The target is a cyclin from commelinids, possibly a single domain of it: MESGSETDEAETAPPRVLAVLTQVLERLVARNDRIGPAAERWPEKAEEGWQRRRRDLAAFLGPRPPSISVGKYLERIHRYTGCSPSCFVVGFVYIDRAVHRNPGSLVVSLNVHRLILTSVLIASKVLDDMHHNNAFFARVGGVSNIELNRLELELLFLLDFRVMVSSRVFESYCLHLEKKMMWSMTNQKITRAIFDDPQDNEAKGSVNGSRQSSLSPPHHSID

The starting design is an 87-residue minibinder: MSEREKLEKFMEKYKGEILEDAKKYKSAGERLIKKIKVGEHTFALVFGVDPERDKVYVNLFILGSEDEDNYLVYEIDVDTKELKQIK

Predicted complex (target, then binder):
């Protein structure tokens, strides 16, 4: 009765982590777009360091917000690169770390697409045994290969080259994302979808504990 | 032996190969990861090219380590073959 529809969704549906990341990033961008224009002329106490980190983050700015949504961009990257769903979680950790290490650096509509592309590229190299090169990622992401090579190095400096994500940190972020999934969806456990690649092709039932999520993420931080 | 000491010994043993890889990747203009299994550990080398500074960077760490701060970074001048540890 439902098997045909269920099979289609399991085989062609993007990993559920992309839906959660879409929600988190879109809310963050919407908030920061309102704050960013008013606050981005405010280097605080890290005068010299802030200006350097500001210019590094400026490398991720495009001339205008891309017409493709964050959600469609995540799906496009996953569809064409085939990188494991864990790469998107780790890419999110990279973005979160870059923001925390560079106060005044905000994820905004002008930079979020390049941040996503670059962070997933690095994560795929670390996590996946078979990964695509920068030229391929650049084509998928709609930037030049030269630009992506520069963005990759800029992100590495923002991360202080700390690209390893321990299993403990990975699990902590998965649990955090699962909480946000709970109050926006039918309480499906995101950890199962991320860690069990064969289950990415299966239909997901709504099953979860009664874990109460926070009302909203912090304004200044993804943590 | 600590993981830091293992990274330092790896770097000493594989320095020549790392310099050759840096030269190759500089001319290719893209980053590459190289993974080398030594005993029970897999060492990861992530190369990055900075075209503005004409430098190659290599990030060395052990895959699966629970200590995320246990990594080394070198700035490589492929012409002089000088490696400068920056991390």
């Amino acid at each position: 009765m439902e098997s045909g529809s269920e099979t289609d969704e399991a085989e062609t549906a993007p990993p559920r982590v992309l839906a959660v990341l879409t929600q988190v990033l879109e809310r963050l961008v919407a908030r920061n777009d309102r704050i960013g224009p008013a606050a981005e002329r405010w280097p605080e106490k890290a005068e010299e360091g802030w200006q350097r980190r500001r210019r590094d983050l400026a490398a991720f700015l495009g001339p205008r917000p891309p017409s493709i949504s964050v959600g469609k961009y995540l799906e496009r990257i996953h569809r064409y690169t085939g990188c494991s769903p864990s790469c998107f979680v780790v890419g999110f950790v990279y973005i979160d770390r870059a923001v925390h290490r560079n106060p005044g650096s905000l994820v905004v509509s002008l930079n979020v697409h390049r941040l996503i592309l670059t962070s997933v590229l690095i994560a795929s190299k670390v996590l996946d045994d078979m990964h695509h090169n920068n030229a391929f990622f650049a084509r998928v992401g709609g930037v030049s290969n030269i630009e992506l090579n520069r963005l990759e190095l800029e992100l590495l400096f923002l991360l202080d080259f700390r690209v390893m994500v321990s299993s403990r940190v990975f699990e902590s972020y998965c649990l955090h994302l699962e909480k946000k999934m709970m109050w926006s969806m039918t309480n499906q456990k995101i950890t199962r979808a991320i860690f069990d690649d064969p289950q990415d092709n299966e239909a997901k039932g709504s099953v979860n504990g009664s874990r109460q999520s926070s009302l909203s993420p912090p304004h200044h931080s993804i943590d | 032996m600590s993981e830091r000491e293992k990274l330092e010994k790896f770097m000493e043993k594989y320095k020549g190969e790392i310099l050759e890889d840096a030269k190759k990747y500089k001319s290719a203009g893209e980053r590459l990861i190289k993974k080398i299994k030594v005993g029970e550990h897999t060492f990861a080398l992530v190369f990055g090219v900075d075209p503005e500074r004409d430098k190659v960077y290599v990030n060395l760490f052990i895959l699966g380590s629970e200590d995320e701060d246990n990594y080394l970074v070198y700035e490589i001048d492929v012409d002089t073959k000088e490696l400068k540890q920056i991390k």

All structures here are computed, and every effect on binding is predicted from them rather than measured.

The mutation Y57→V, in the binder's third strand, is predicted to impair binding severely. The tyrosine lies against a hydrophobic patch formed by target L153, F157 and F161, whereas valine reaches only F161. Elsewhere, binder F61 loses its contact with target V126, and binder E68 loses its salt bridge to target R162. Valine is probably too short to cover the patch from this position, and the starting design is retained.

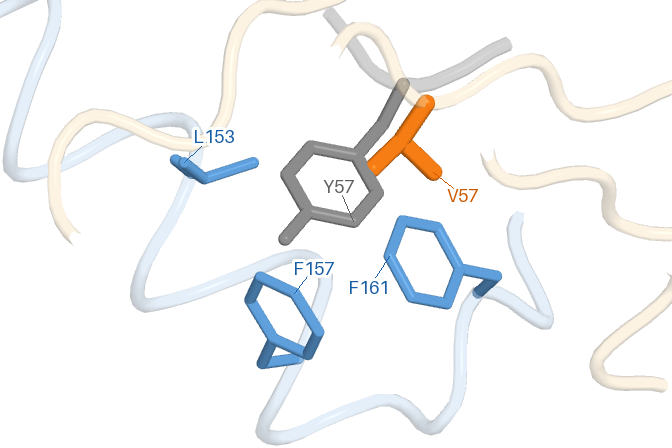
Binder Y57→V beside target L153, F157 and F161, with the old side chain in gray, the new one in orange and target residues in blue. These views use one predicted model apiece and draw its polar contacts as dashes; a bond that most other predictions lack is treated as absent in the text.

R31→N, in a binder loop, is predicted to improve binding. The arginine only grazes target K125 and N134. Asparagine rests against target E152 and hydrogen-bonds to it and to the backbone of N149, while its own backbone bonds to target K125. Nearby, binder I33 gains contact with target V126, though binder E30 leaves N133. A short, neutral amide seems to fit these polar groups better than a long, positive side chain next to a lysine. This variant becomes the best design so far.

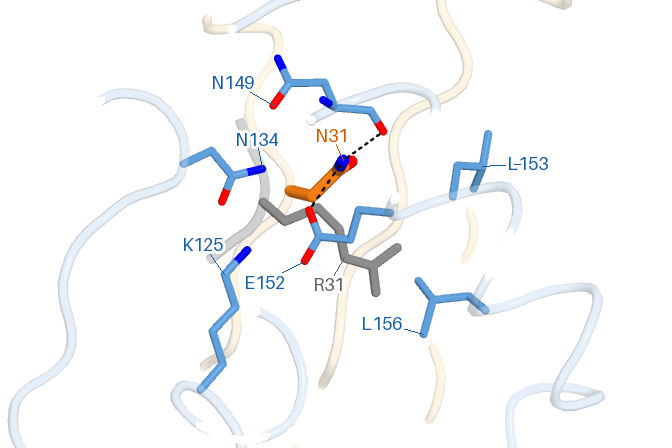
Binder R31→N with target K125, N134, N149, E152, L153 and L156.

With N31 in place, the loop mutation E68→G makes the binder far less likely to bind, by the model. The glutamate forms a salt bridge with target R97, lies along M164, V165 and S166, and hydrogen-bonds to both the side chain and backbone of S166. Glycine keeps only faint contact with target R162 and M164. Binder S65 also parts from M164, and binder K35 loses its bond to the backbone of target V126. The cost may come from emptying this part of the interface, from making the loop more flexible, or both. E68 stays.

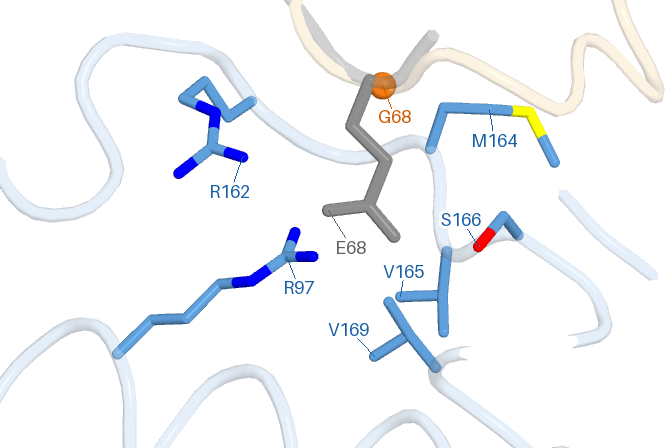
Binder E68→G with target R97, R162, M164, V165, S166 and V169.

V46→Y, in the second strand, is predicted to boost binding. Valine touches only target L156. Tyrosine keeps that contact, extends to target I122, K125, V126 and E152, and hydrogen-bonds to E152. Farther off, binder E66 settles against target S166. The ring probably fills space that valine leaves open against the target's helices, with the hydroxyl supplying a partner for the carboxylate. The best design so far now carries both N31 and Y46.

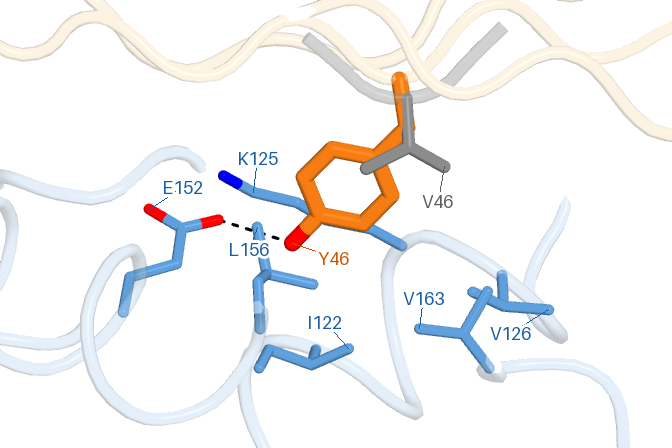
Binder V46→Y among target I122, K125, V126, E152, L156 and V163.

Against that design, predicted binding is essentially unchanged by the loop mutation E66→D. Glutamate contacts target S166 and S167 and hydrogen-bonds to the side chain and backbone of S167. Aspartate, a methylene shorter, only brushes S166, and binder S65 loses contact with target M164. The lost hydrogen bonds may be worth little because water can replace them. The mutation is not carried forward.

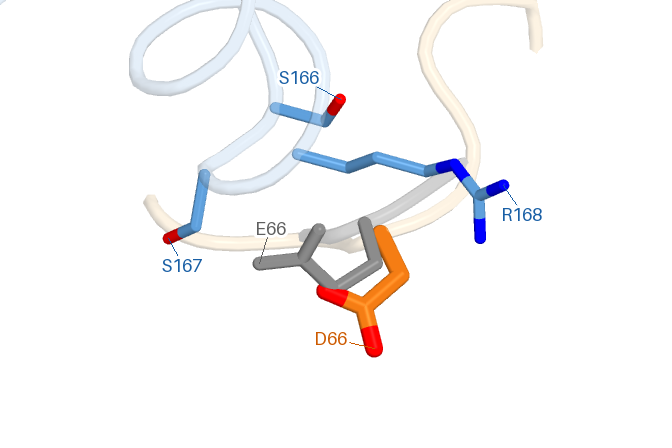
Binder E66→D near target S166, S167 and R168.

N59→A, in the third strand, has a neutral predicted effect. Asparagine both touches target F161 and hydrogen-bonds to its backbone. Alanine preserves the contact without the bond, and binder S65 again separates from target M164. The amide's hydrogen bond appears to add little on balance, but removing it brings no gain, so N59 remains.

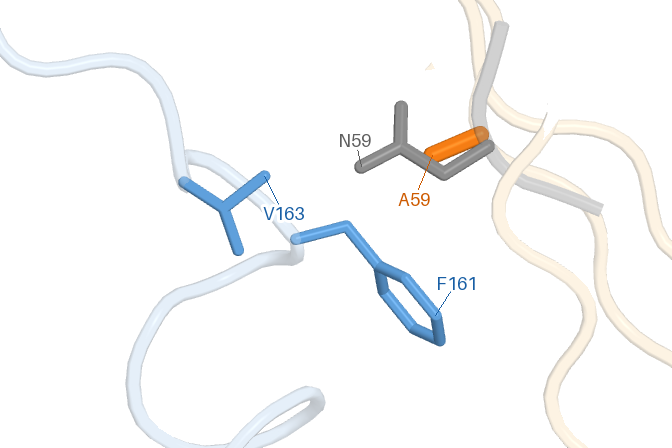
Binder N59→A beside target F161 and V163.

The third-strand variant Y57→M is about as likely to bind as the best design so far, by the model. In this design the tyrosine contacts target F157 and F161, and methionine reaches both, although binder S65 loses target M164. Taken with the valine result, this suggests that position 57 needs a hydrophobic side chain long enough to span the phenylalanines, and that it need not be aromatic. Y57 is kept.

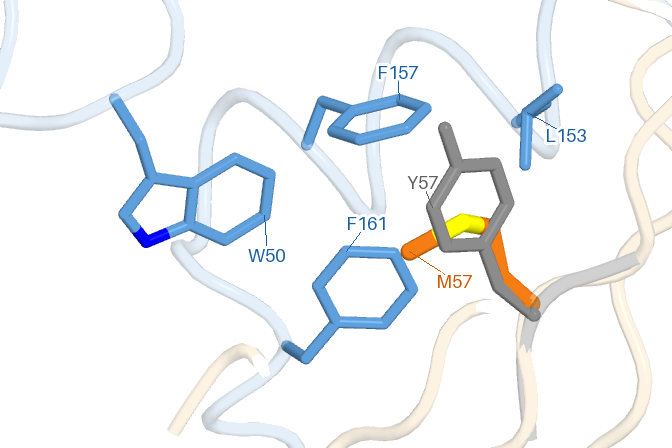
Binder Y57→M with target W50, L153, F157 and F161.

D69→T, in a loop, is predicted neither to improve nor to impair binding. Aspartate forms a salt bridge with target R162, a residue that threonine hardly reaches. Binder E68 also pairs with R162 in the best design so far, which may make the aspartate's charge redundant. The design keeps D69.

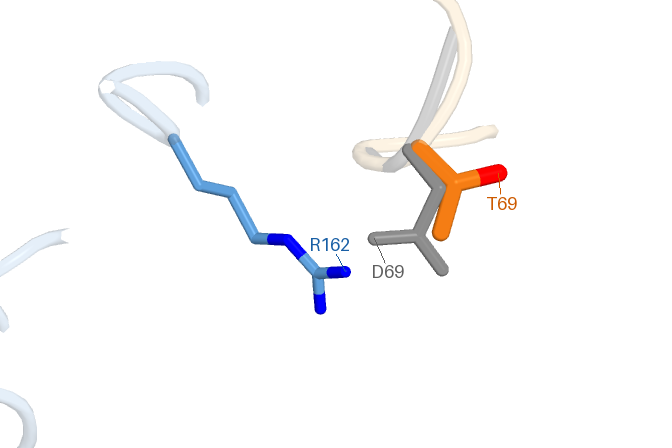
Binder D69→T next to target R162.

I62→M, in the third strand, leaves predicted binding where it is. Isoleucine and methionine each make only glancing contact with target M164. The position seems to lie too far outside the interface for an exchange of hydrophobic side chains to matter, and I62 is retained.

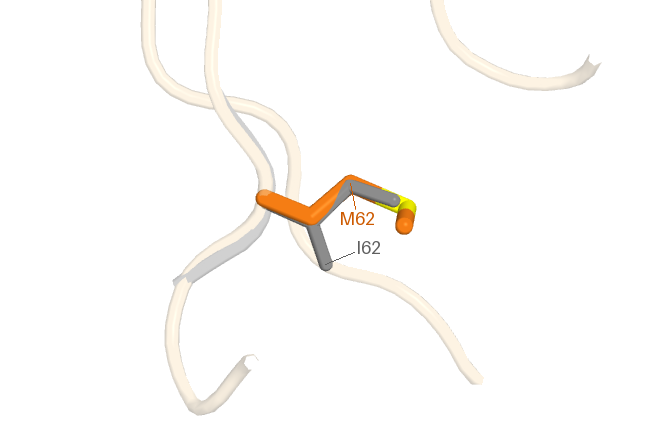
Binder I62→M, with no target residue close enough to be drawn.

For the loop mutation N31→H, the predicted effect is neutral. Histidine preserves the bond from its own backbone to target K125 and the bond to the backbone of N149. It gives up the hydrogen bond to target E152, but lies against N149 and L153 as well as E152. Binder Y46, S65 and E66 lose packing against target E152, M164 and S166, respectively. The bonds shared by asparagine and histidine, which arginine lacks, may be what matters most here. N31 stays.

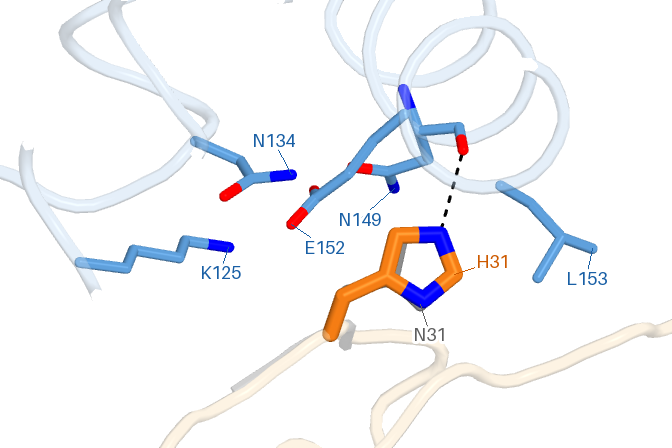
Binder N31→H with target K125, N134, N149, E152 and L153.

Predicted binding holds steady with N59→L in the third strand. Leucine cannot hydrogen-bond to the backbone of target F161, but still touches that residue and also reaches V163. Target M164 gains a contact from binder Y71 and loses the one from binder S65. As with alanine, the hydrogen bond looks dispensable, and the added nonpolar surface brings no evident benefit. Leucine is not adopted.

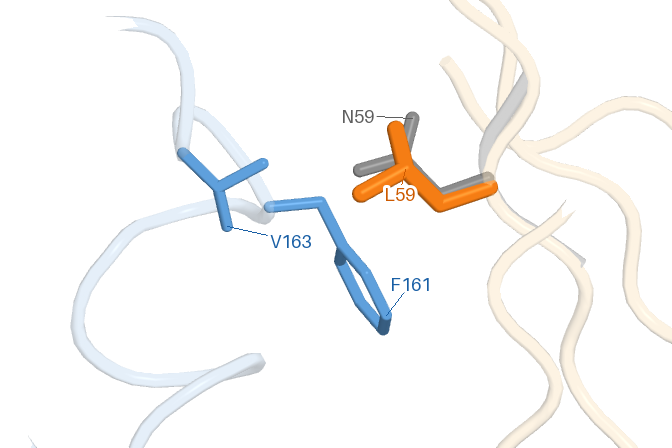
Binder N59→L beside target F161 and V163.

K35→T, in the first strand, makes no appreciable difference to predicted binding. The lysine donates hydrogen bonds to the backbone of target K125, V126 and D128. Threonine has no lasting contact with the target, and binder I33 also loses its hold on V126. The contacts alone do not explain why so much can go at so little cost. K35 remains.

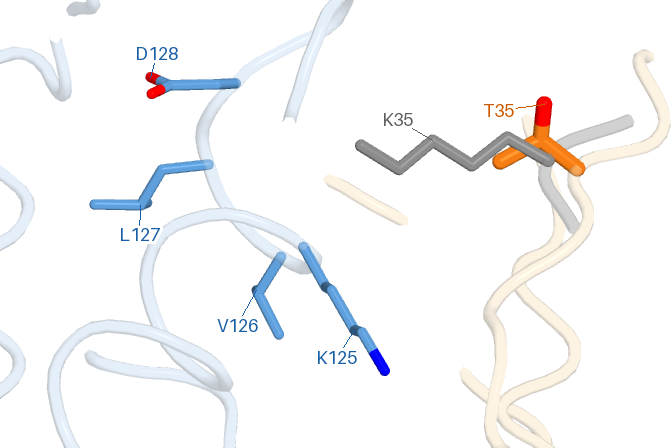
Binder K35→T with target K125, V126, L127 and D128.

In the same strand, I33→E leaves the design about equally likely to bind, by the model. Isoleucine sits against target K125 and V126. Glutamate keeps the K125 contact and exchanges V126 for a hydrogen bond to target H131, while binder E66 loses its packing against target S166. The polar gain may offset the hydrophobic loss, and I33 is kept.

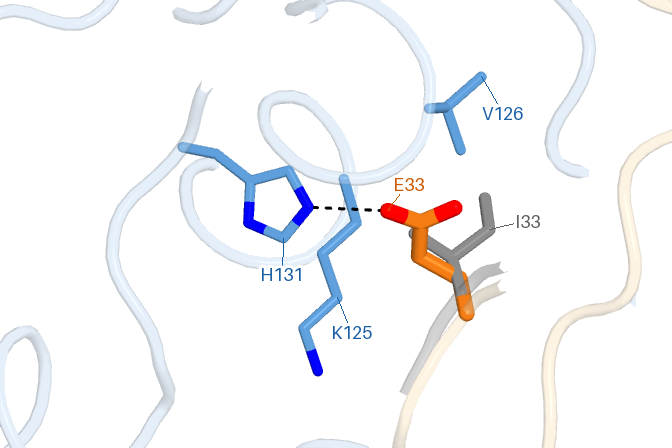
Binder I33→E near target K125, V126 and H131.

V73→F, in the fourth strand, is predicted neither to boost nor to diminish binding. Valine contacts target F161, and the larger ring reaches F157 too, while binder S65 loses target M164. Binder Y57 already covers both phenylalanines, so there may be little left to gain on this patch. The valine stays.

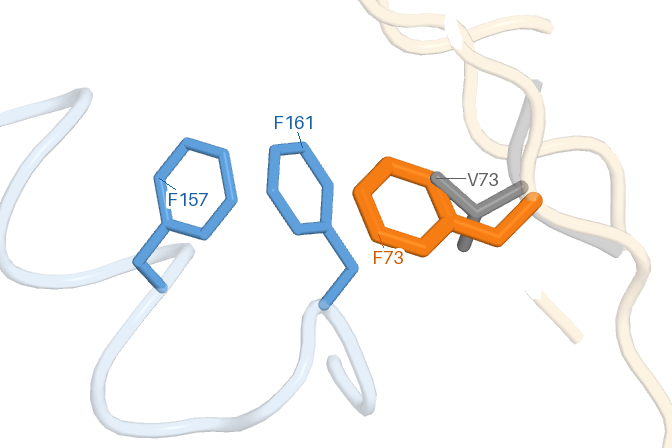
Binder V73→F beside target F157 and F161.

With N59→V in the third strand, predicted binding is unchanged. Valine maintains contact with target F161 without asparagine's bond to its backbone, and the contact between binder S65 and target M164 drops out. Alanine, leucine and valine all perform about as well as asparagine, which suggests that this position tolerates a range of small and medium side chains. N59 is retained.

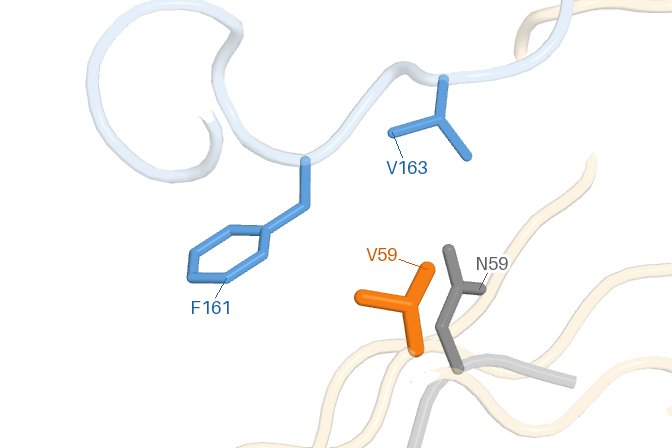
Binder N59→V beside target F161 and V163.

The loop mutation E68→S has no clear predicted effect on binding. Serine gives up glutamate's salt bridges to target R97 and R162 and its contacts with V165 and S166, but still lies against M164 and hydrogen-bonds to R162. Binder S65 and E66 lose packing against target M164 and S166, respectively. The negative charge is therefore probably not essential. Glycine's large penalty may instead reflect loop flexibility or the loss of firm contact around M164, although glycine was assessed without Y46, so the comparison is imperfect. The design keeps E68.

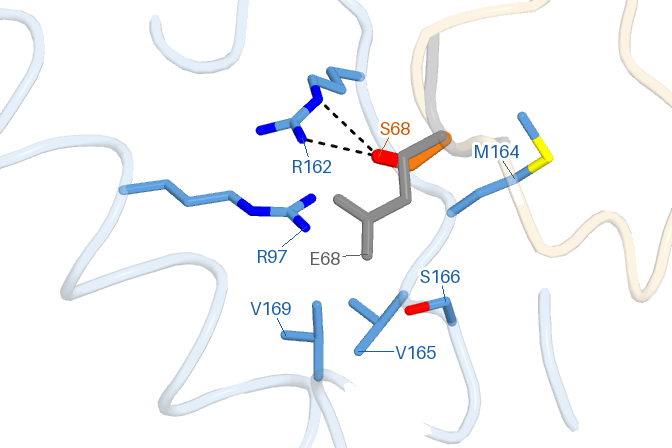
Binder E68→S with target R97, R162, M164, V165, S166 and V169.

K87→R, at the binder's C-terminus in the fifth strand, leaves predicted binding much the same. Lysine rests against target D160 and forms a salt bridge with it, and arginine retains the salt bridge without the packing. Either positive side chain seems adequate opposite this aspartate, and K87 stays.

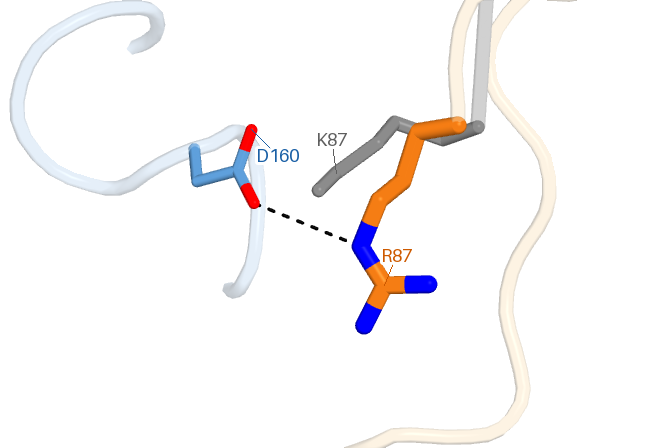
Binder K87→R next to target D160.

The best design overall combines R31→N and V46→Y. Its interface is modelled with confidence, and its predicted binding is greatly improved over the starting design.

Its sequence is: MSEREKLEKFMEKYKGEILEDAKKYKSAGENLIKKIKVGEHTFALYFGVDPERDKVYVNLFILGSEDEDNYLVYEIDVDTKELKQIK

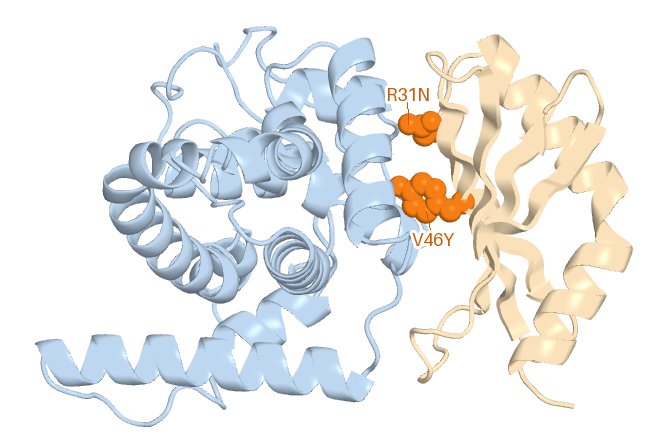
The whole final complex, with the target in pale blue, the binder in pale orange and the mutated side chains N31 and Y46 as orange spheres.

Against this cyclin, the predictions favor a binder that covers the hydrophobic surface of the helices and pairs with the polar groups beside it. Tyrosine at binder position 46 does both, reaching target I122, V126 and L156 while bonding to E152. Position 31 favors a compact polar residue, asparagine or histidine, that engages target K125 and N149. Position 57 calls for a long hydrophobic side chain, tyrosine or methionine, across target F157 and F161. At position 68, glutamate or serine keeps the binder's loop against target R162 and M164.

The predictions argue most strongly against valine at binder position 57 and glycine at 68, and also disfavor arginine at 31 and valine at 46. The substitutions tried at positions 33, 35, 59, 62, 66, 69, 73 and 87 are all close to neutral, so these sites appear to offer latitude, though each was changed alone and their contacts may not be dispensable together.